Researcher: The target is a helix-turn-helix domain-containing protein from Actinomycetes: MSVSQEVRHSDENSSMIRHYGPGSSTTSAAIQSTGYFKSEAGVLRTRAEGLGEATAELHIGLTVSDLRARAAVKARNGVATLLRELAVERGMAWSDVARLVNVSVSAVRKWRTGGDASPEKRLQLAELAAFLDLLSESAIEDPAQWMEINLALPDGYAVRPAQLYLDGHMIALLEIAGLRRDPERVMDDIDPEWRTTWRSDFEVFMADDGQLAFQERQAGR

The starting design, our first reference, is a 64-residue minibinder: MRRRRRFYVKDIAELYERYFAERSLSLEDIAEILGLSVEQVRQLFGLLEKYLPDFVEEVRRRRR

Predicted complex (target, then binder):
Amino acid sequence: MSVSQEVRHSDENSSMIRHYGPGSSTTSAAIQSTGYFKSEAGVLRTRAEGLGEATAELHIGLTVSDLRARAAVKARNGVATLLRELAVERGMAWSDVARLVNVSVSAVRKWRTGGDASPEKRLQLAELAAFLDLLSESAIEDPAQWMEINLALPDGYAVRPAQLYLDGHMIALLEIAGLRRDPERVMDDIDPEWRTTWRSDFEVFMADDGQLAFQERQAGR
Amino acid sequence: MRRRRRFYVKDIAELYERYFAERSLSLEDIAEILGLSVEQVRQLFGLLEKYLPDFVEEVRRRRR
């Protein structure tokens, strides 16, 4: 990515705009055989894939830095302020708050009645609040509700953002919310067996009376 | 074990409304009513959200 982070670019050789060899990256079809075009297309495809990967890595790094910075600012707040932000302003249920920061509902109840949270748990609450803020900046109107709605995956799979959050995939969720990565590609990366792990127990069918219904998939299938 | 349980979409939609808009049933209540786990109830709600998006949006709007 040192190809100069810049849409305006100033690099001569480092942008690698040219392939070494005949100068420009591609010649006209009139000069070259079909075999040449297949070979050049393969090289260009590999280069484009490499640039796409470098761009994605930069976006991930910026997202990580942004989340951390926001969480650090929010962590300056006391636990009561963080809980009000999560449950009152964002509308997250208290049991969901407890689940997402891996504590008991009793611990959240103590915090609500004036008990102190450890610095680590206050940071986790701050991270959750910062995460929800970043979701809202991606044009998600109700981030707390979004956490409980299945991702846009093919029929037959039920994966909720809250579960991926619990599994430690905050950044991947932000990439999905920002429309930078397709949910299927994210699932391929985080759980290559997701089509088995997250398969819904139900499918849609048309009943004999013409009404839609949901039915259990056959056992072992 | 071999029988495949079936749930009409209209019945799941009614339970969805009782959970999200009326807040008269919990997910645990719905799981008990349907004979399913809570996770399976969430799966049915996910299918409902996909197949009846206008209904779901209306129910969520009423929750405010």

Where do they meet?

Modeller: A short binder strand pairs with the target strand running from L212 to E216. The binder's third helix lies across target F202 and F214 and reaches a charged patch containing R99, E148 and R160. Residues numbered above 64 are always the target's, and the others we discuss are the binder's. All structures and changes in binding here are predictions, not measurements.

Researcher: Is L44E predicted to harm or help the complex?

Modeller: Neither; it is roughly neutral. Glutamate rests against target F202 and F214 as leucine does, apparently tolerated despite its charge. The reference stays, as it does whenever a mutant fails to improve on it.

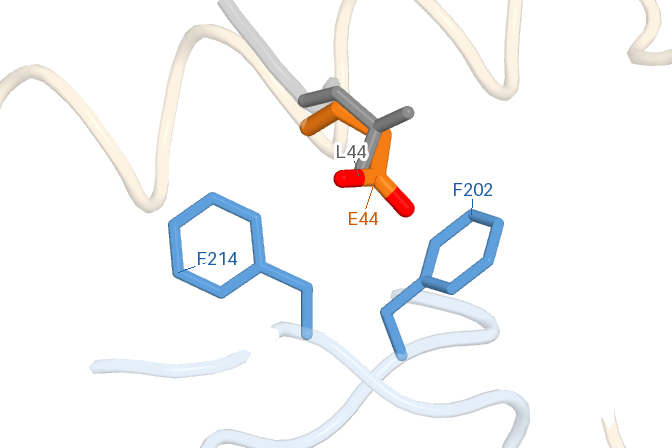
L44E beside target F202 and F214, with the old side chain gray, the new one orange and target residues blue. Each close-up shows one of several predicted models, with close polar atoms joined by dashes; the discussion ignores those that don't recur across predictions.

Researcher: Up, down or flat: where does F7I take predicted binding?

Modeller: Flat. This strand position keeps its backbone hydrogen bond to target F214 but loses the ring's contact with F202. Binder R5 loses backbone bonds to E216, while R6 gains packing against A207 and A213, which may compensate.

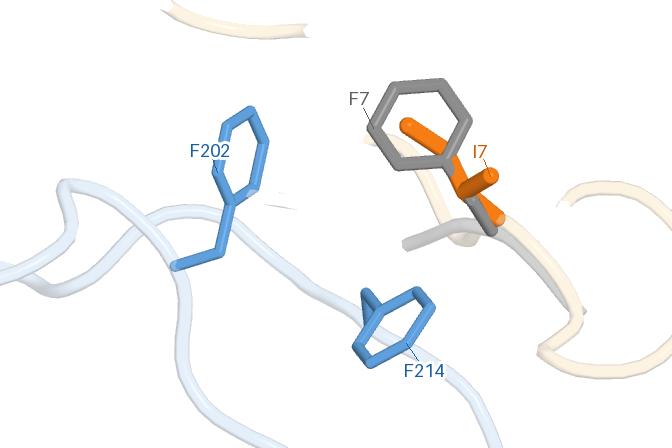
F7I with target F202 and F214.

Researcher: Would swapping the reference for R60Q improve our hit?

Modeller: No, the prediction is a lateral change. In the fourth helix, arginine touches target Q145 and I149, while glutamine reaches only I149. The Q145 contact seems dispensable.

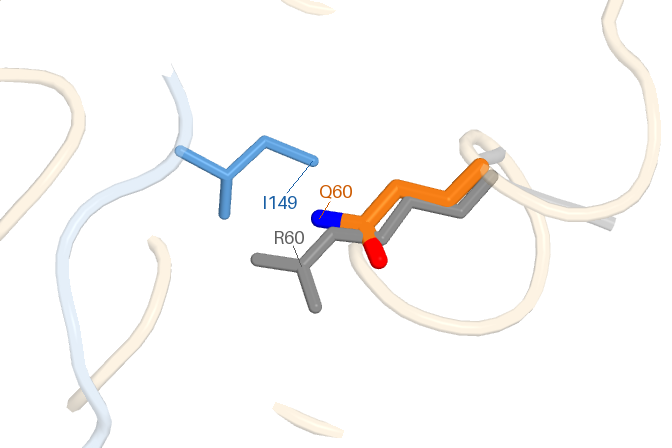
R60Q near target I149, with the old binder laid onto the new pose.

Researcher: Does Y51F help or harm?

Modeller: Neither, as modelled. Removing the hydroxyl from this third-helix residue costs a hydrogen bond to target D155, but the ring still lies against V204. That bond apparently adds little.

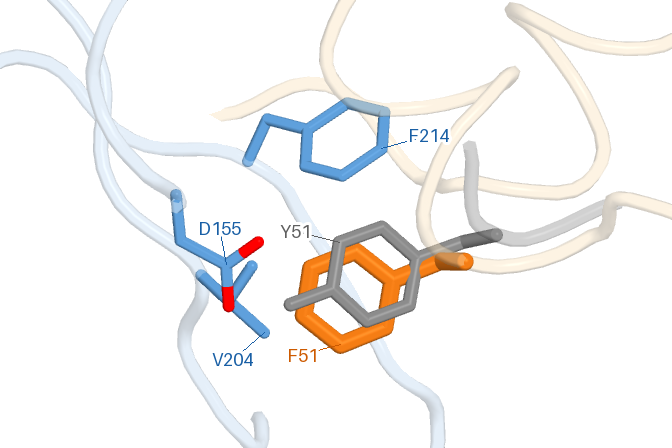
Y51F with target D155, V204 and F214.

Researcher: Is predicted binding up, down or flat with R42K and Y51V?

Modeller: Flat. Lysine reproduces arginine's situation on the third helix: a salt bridge to target E148, but a positive charge close to R99 and R160. Valine at 51 gives up the D155 bond, keeps V204 and also touches F214.

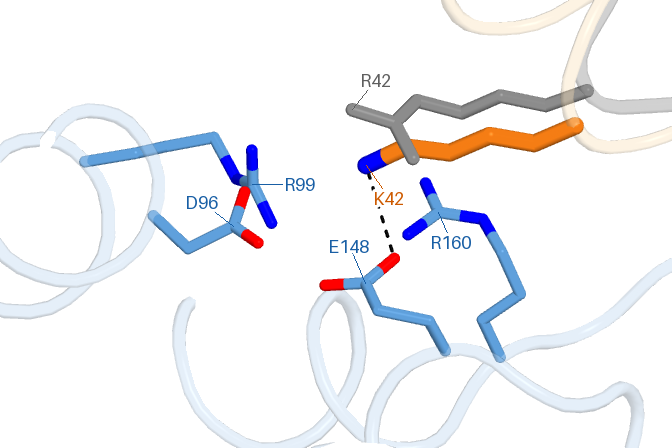
R42K among target D96, R99, E148 and R160.

Researcher: Would R5A with E39D be an improvement on the reference?

Modeller: No, it is computed to be a sideways move. Alanine in the opening loop loses the salt bridge to target E216 but preserves the backbone hydrogen bonds. In the third helix, the shorter aspartate hardly reaches R160, glutamate's salt-bridge partner. Neither bridge looks essential.

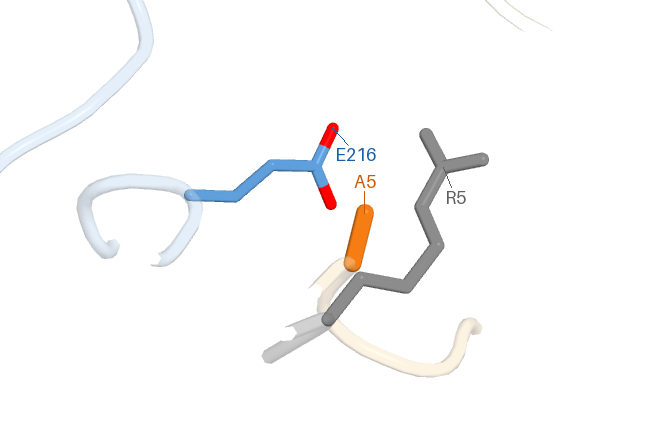
R5A beside target E216.

Researcher: Is L44R harmful or helpful?

Modeller: Very harmful, by prediction. Leucine sits against target F202 and F214, but the mutant has no reliable placement, so there are no new contacts to interpret. Since glutamate is tolerated, arginine's length or positive charge is a likelier cause than polarity alone.

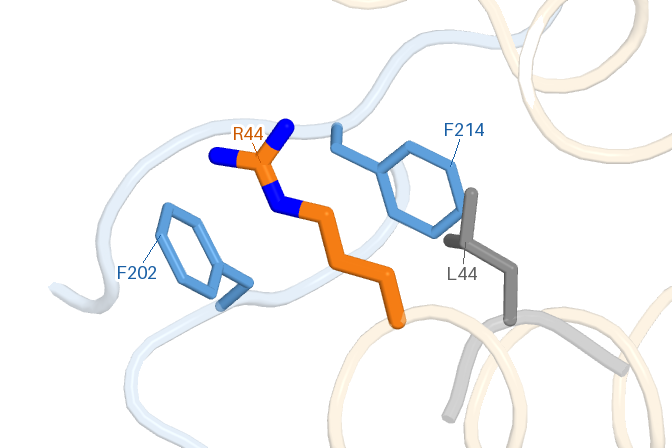
L44R with target F202 and F214.

Researcher: Which way does binding go with F7E and Q43Y?

Modeller: Far down in the prediction, with no trustworthy bound arrangement. In the reference, F7 touches target F202, while third-helix Q43 fits against A158 and S200 through F202, bonding to the D201 backbone. Charge at 7 or bulk at 43 could disrupt this, but the pair doesn't separate them.

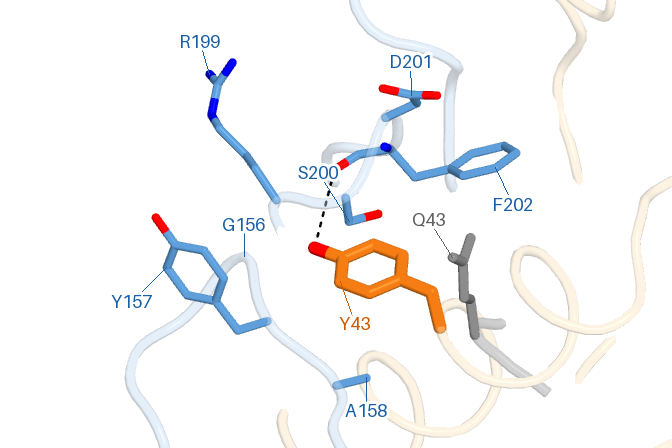
Q43Y with target G156 through A158 and R199 through F202.

Researcher: Would we gain by switching to E39D with L48F?

Modeller: No, expected binding is about the same. Here aspartate does keep the salt bridge to target R160. Phenylalanine at 48, further along the third helix, meets F214 as leucine does, with no evident benefit from the larger ring.

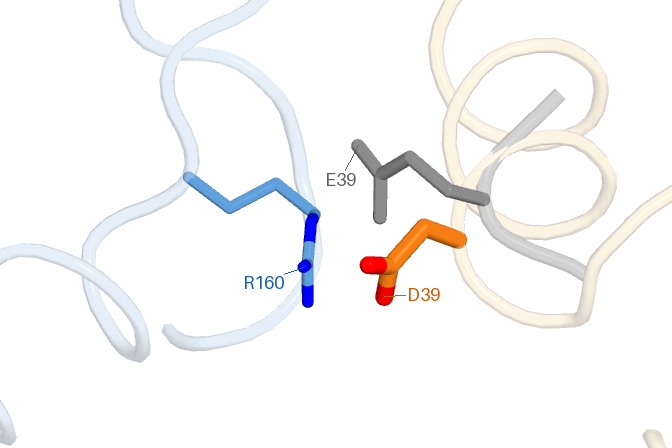
E39D beside target R160.

Researcher: Does K10Y hurt or help the complex?

Modeller: It is predicted to do neither. This first-helix lysine only grazes target Q211, and tyrosine finds no lasting partner, so little is lost or gained.

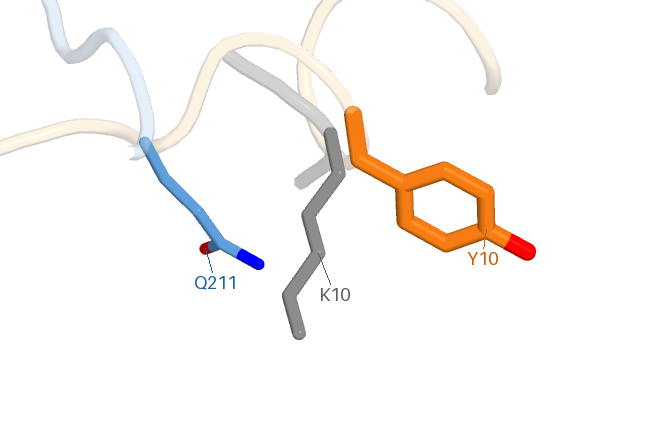
K10Y near target Q211.

Researcher: Up, down or flat for R42Y?

Modeller: Predicted binding goes up by a large margin, and this mutant becomes the reference. Tyrosine replaces the salt bridge to target E148 with a hydrogen bond, still lies against R160, and bonds through its backbone to N150. Binder Y19 also gains contact with E148, and E49 with N150. A plausible reason is that a neutral ring relieves the repulsion from R99 and R160 that both arginine and lysine face.

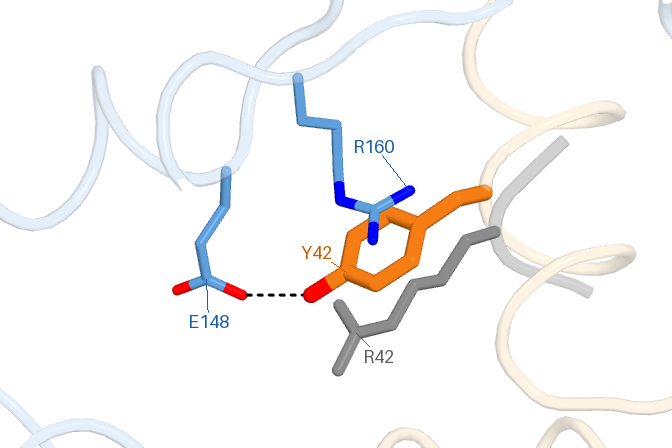
R42Y with target E148 and R160.

Researcher: Would adding F7I and L47D improve on this new reference?

Modeller: No, it is a predicted setback. Third-helix L47 touches target F202, E203 and F214, whereas aspartate keeps only F214. Position 7 again loses F202, and R5 its backbone bonds to E216. F7I alone is neutral in the starting design, so suspicion falls on putting a short, charged side chain at 47 against aromatic rings.

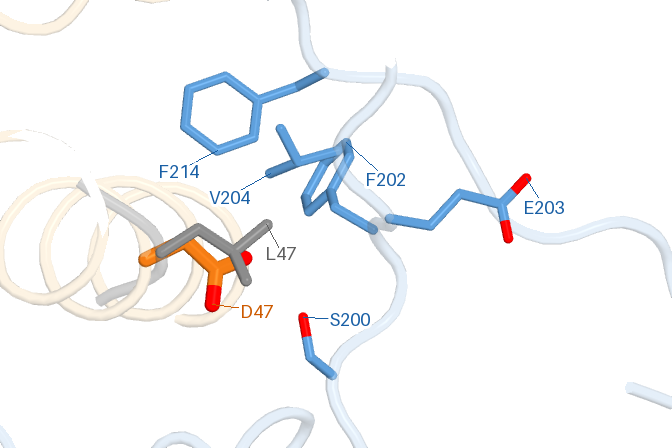
L47D with target S200, F202, E203, V204 and F214.

Researcher: Are F7L and Y19D together helpful or harmful?

Modeller: Strongly harmful, as computed. Leucine keeps the backbone bond and touches both target F202 and F214. Aspartate at 19, in the first helix, loses tyrosine's hydrogen bond and packing with E148, and might be repelled by it. Binder R4 also loses contacts with E203, Q215 and E216, so the damage can't be assigned to one mutation.

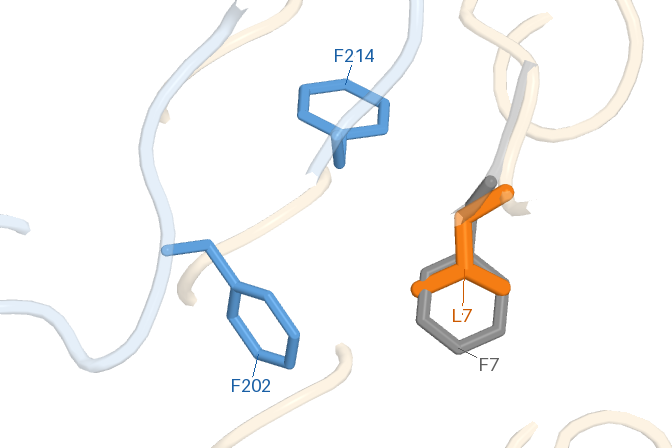
F7L beside target F202 and F214, with the old binder laid onto the new pose.

Researcher: Does binding rise, fall or hold with E39W and L44Y?

Modeller: It is predicted to fall sharply. Tryptophan trades a salt bridge to target R160 and a hydrogen bond to Q163 for contact with W198. Tyrosine still meets F202 and F214, but binder R5 loses its backbone bonds to E216. Added bulk at either position may shift how the binder sits.

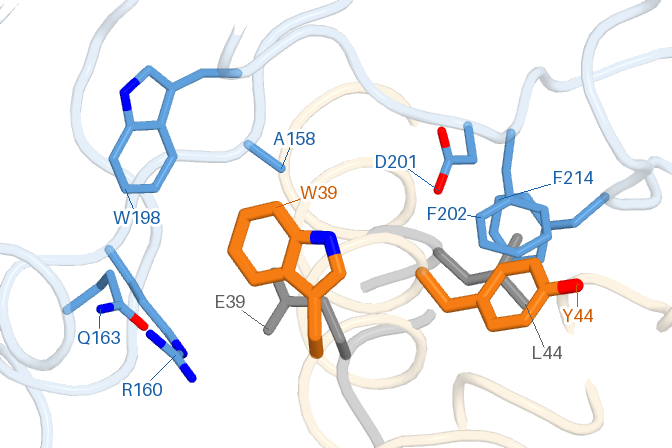
E39W and L44Y with target residues including R160, Q163, W198, F202 and F214.

Researcher: Would trading the reference for the E49Q and R60W mutant improve our hit?

Modeller: Yes, it is a predicted improvement, and both mutations carry forward. On the third helix, glutamate at 49 bonds to target N150; glutamine bonds to the backbones of both E148 and N150 and touches I149. Tryptophan at 60 spreads over A144, Q145 and E148, where arginine meets only I149. Less negative charge near E148 and broader packing could each contribute. Meanwhile, binder Y19 moves from E148 to D96, Y42 gains a bond to R99, and E39 loses its bridge to R160.

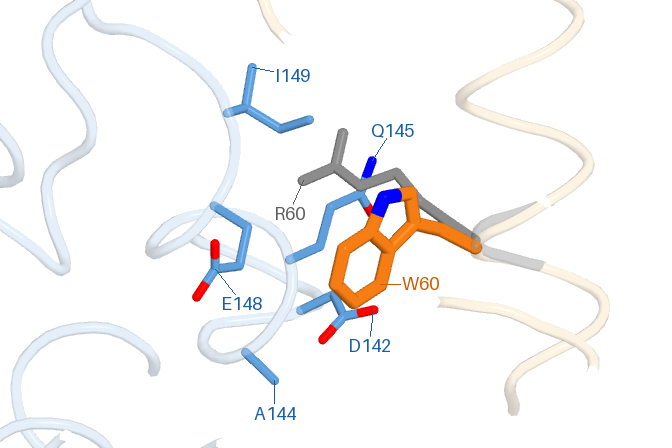
R60W with target D142, A144, Q145, E148 and I149, the old binder laid onto the new pose.

Researcher: Is L44I harmful or helpful?

Modeller: Roughly neutral in the prediction, so leucine stays. Isoleucine is equally large and hydrophobic, and keeps the contacts with target F202 and F214.

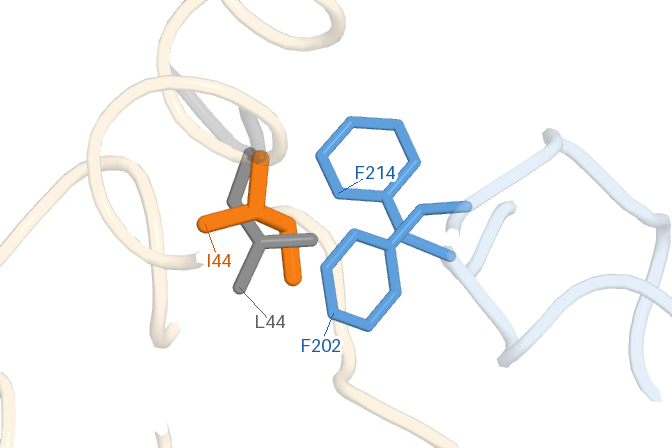
L44I beside target F202 and F214.

Researcher: Up, down or flat for V9W with I12Y?

Modeller: Modelled binding goes down. Both first-helix positions still touch target F214, but tryptophan loses valine's backbone hydrogen bond to L212 and its contact with A213. Binder Q49 also loses its bond to the N150 backbone. The larger rings may keep the binder from seating closely, though neither is isolated here.

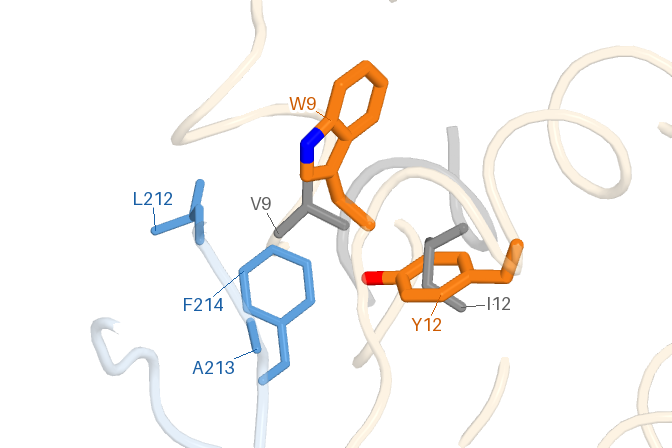
V9W and I12Y with target L212, A213 and F214.

Researcher: Would R5K with V9A make a better hit than the reference?

Modeller: Yes, the prediction improves, and this becomes the reference. Lysine keeps the backbone bonds to target E216 without arginine's salt bridge. Alanine keeps the backbone bond to L212 and packing with L212 and F214, but loses A213. Elsewhere, binder Y8 gains packing with D209, while Y42 loses its bond to R99 and Q43 its contact with F202. These contacts don't readily explain the gain.

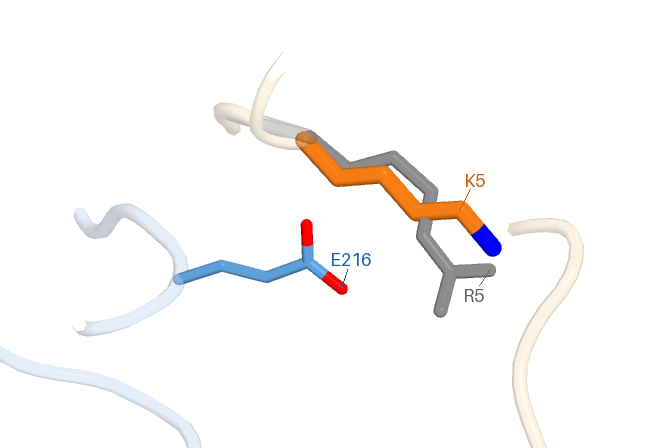
R5K beside target E216.

Researcher: Which design comes out best overall?

Modeller: The one carrying R5K, V9A, R42Y, E49Q and R60W, which has a confidently modelled interface and is predicted to bind far better than the start: MRRRKRFYAKDIAELYERYFAERSLSLEDIAEILGLSVEQVYQLFGLLQKYLPDFVEEVWRRRR

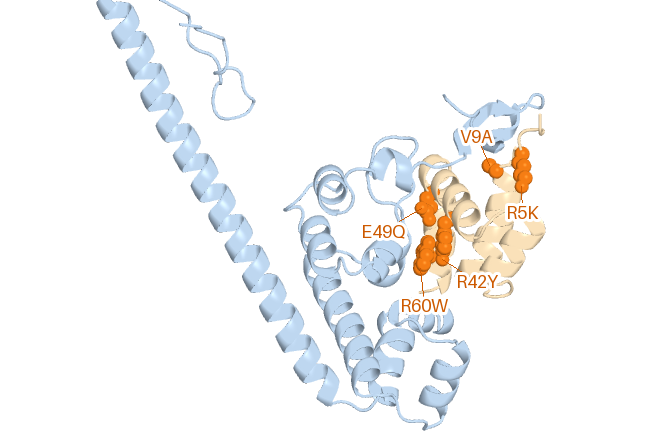
The whole final complex, with the target pale blue, the binder pale orange and side chains that differ from the start as orange spheres.

Researcher: What does this target want from a binder?

Modeller: The predictions favor backbone pairing from binder positions 5, 7 and 9 to target E216, F214 and L212, with a small side chain at 9. They favor hydrophobic cover over F202 and F214, supplied by residues including I12, L44, L47 and L48, with Q43 bonding to the D201 backbone. At the charged patch, the clearest preference is for tyrosine over a positive residue at 42. Glutamine at 49 and tryptophan at 60 are favored as a pair, with Y19 retained.

They argue against arginine at 44. With less certainty, because these mutations come in pairs, they also disfavor acidic residues at 7, 19 and 47, and large aromatic rings at 9, 12, 39, 43 and 44.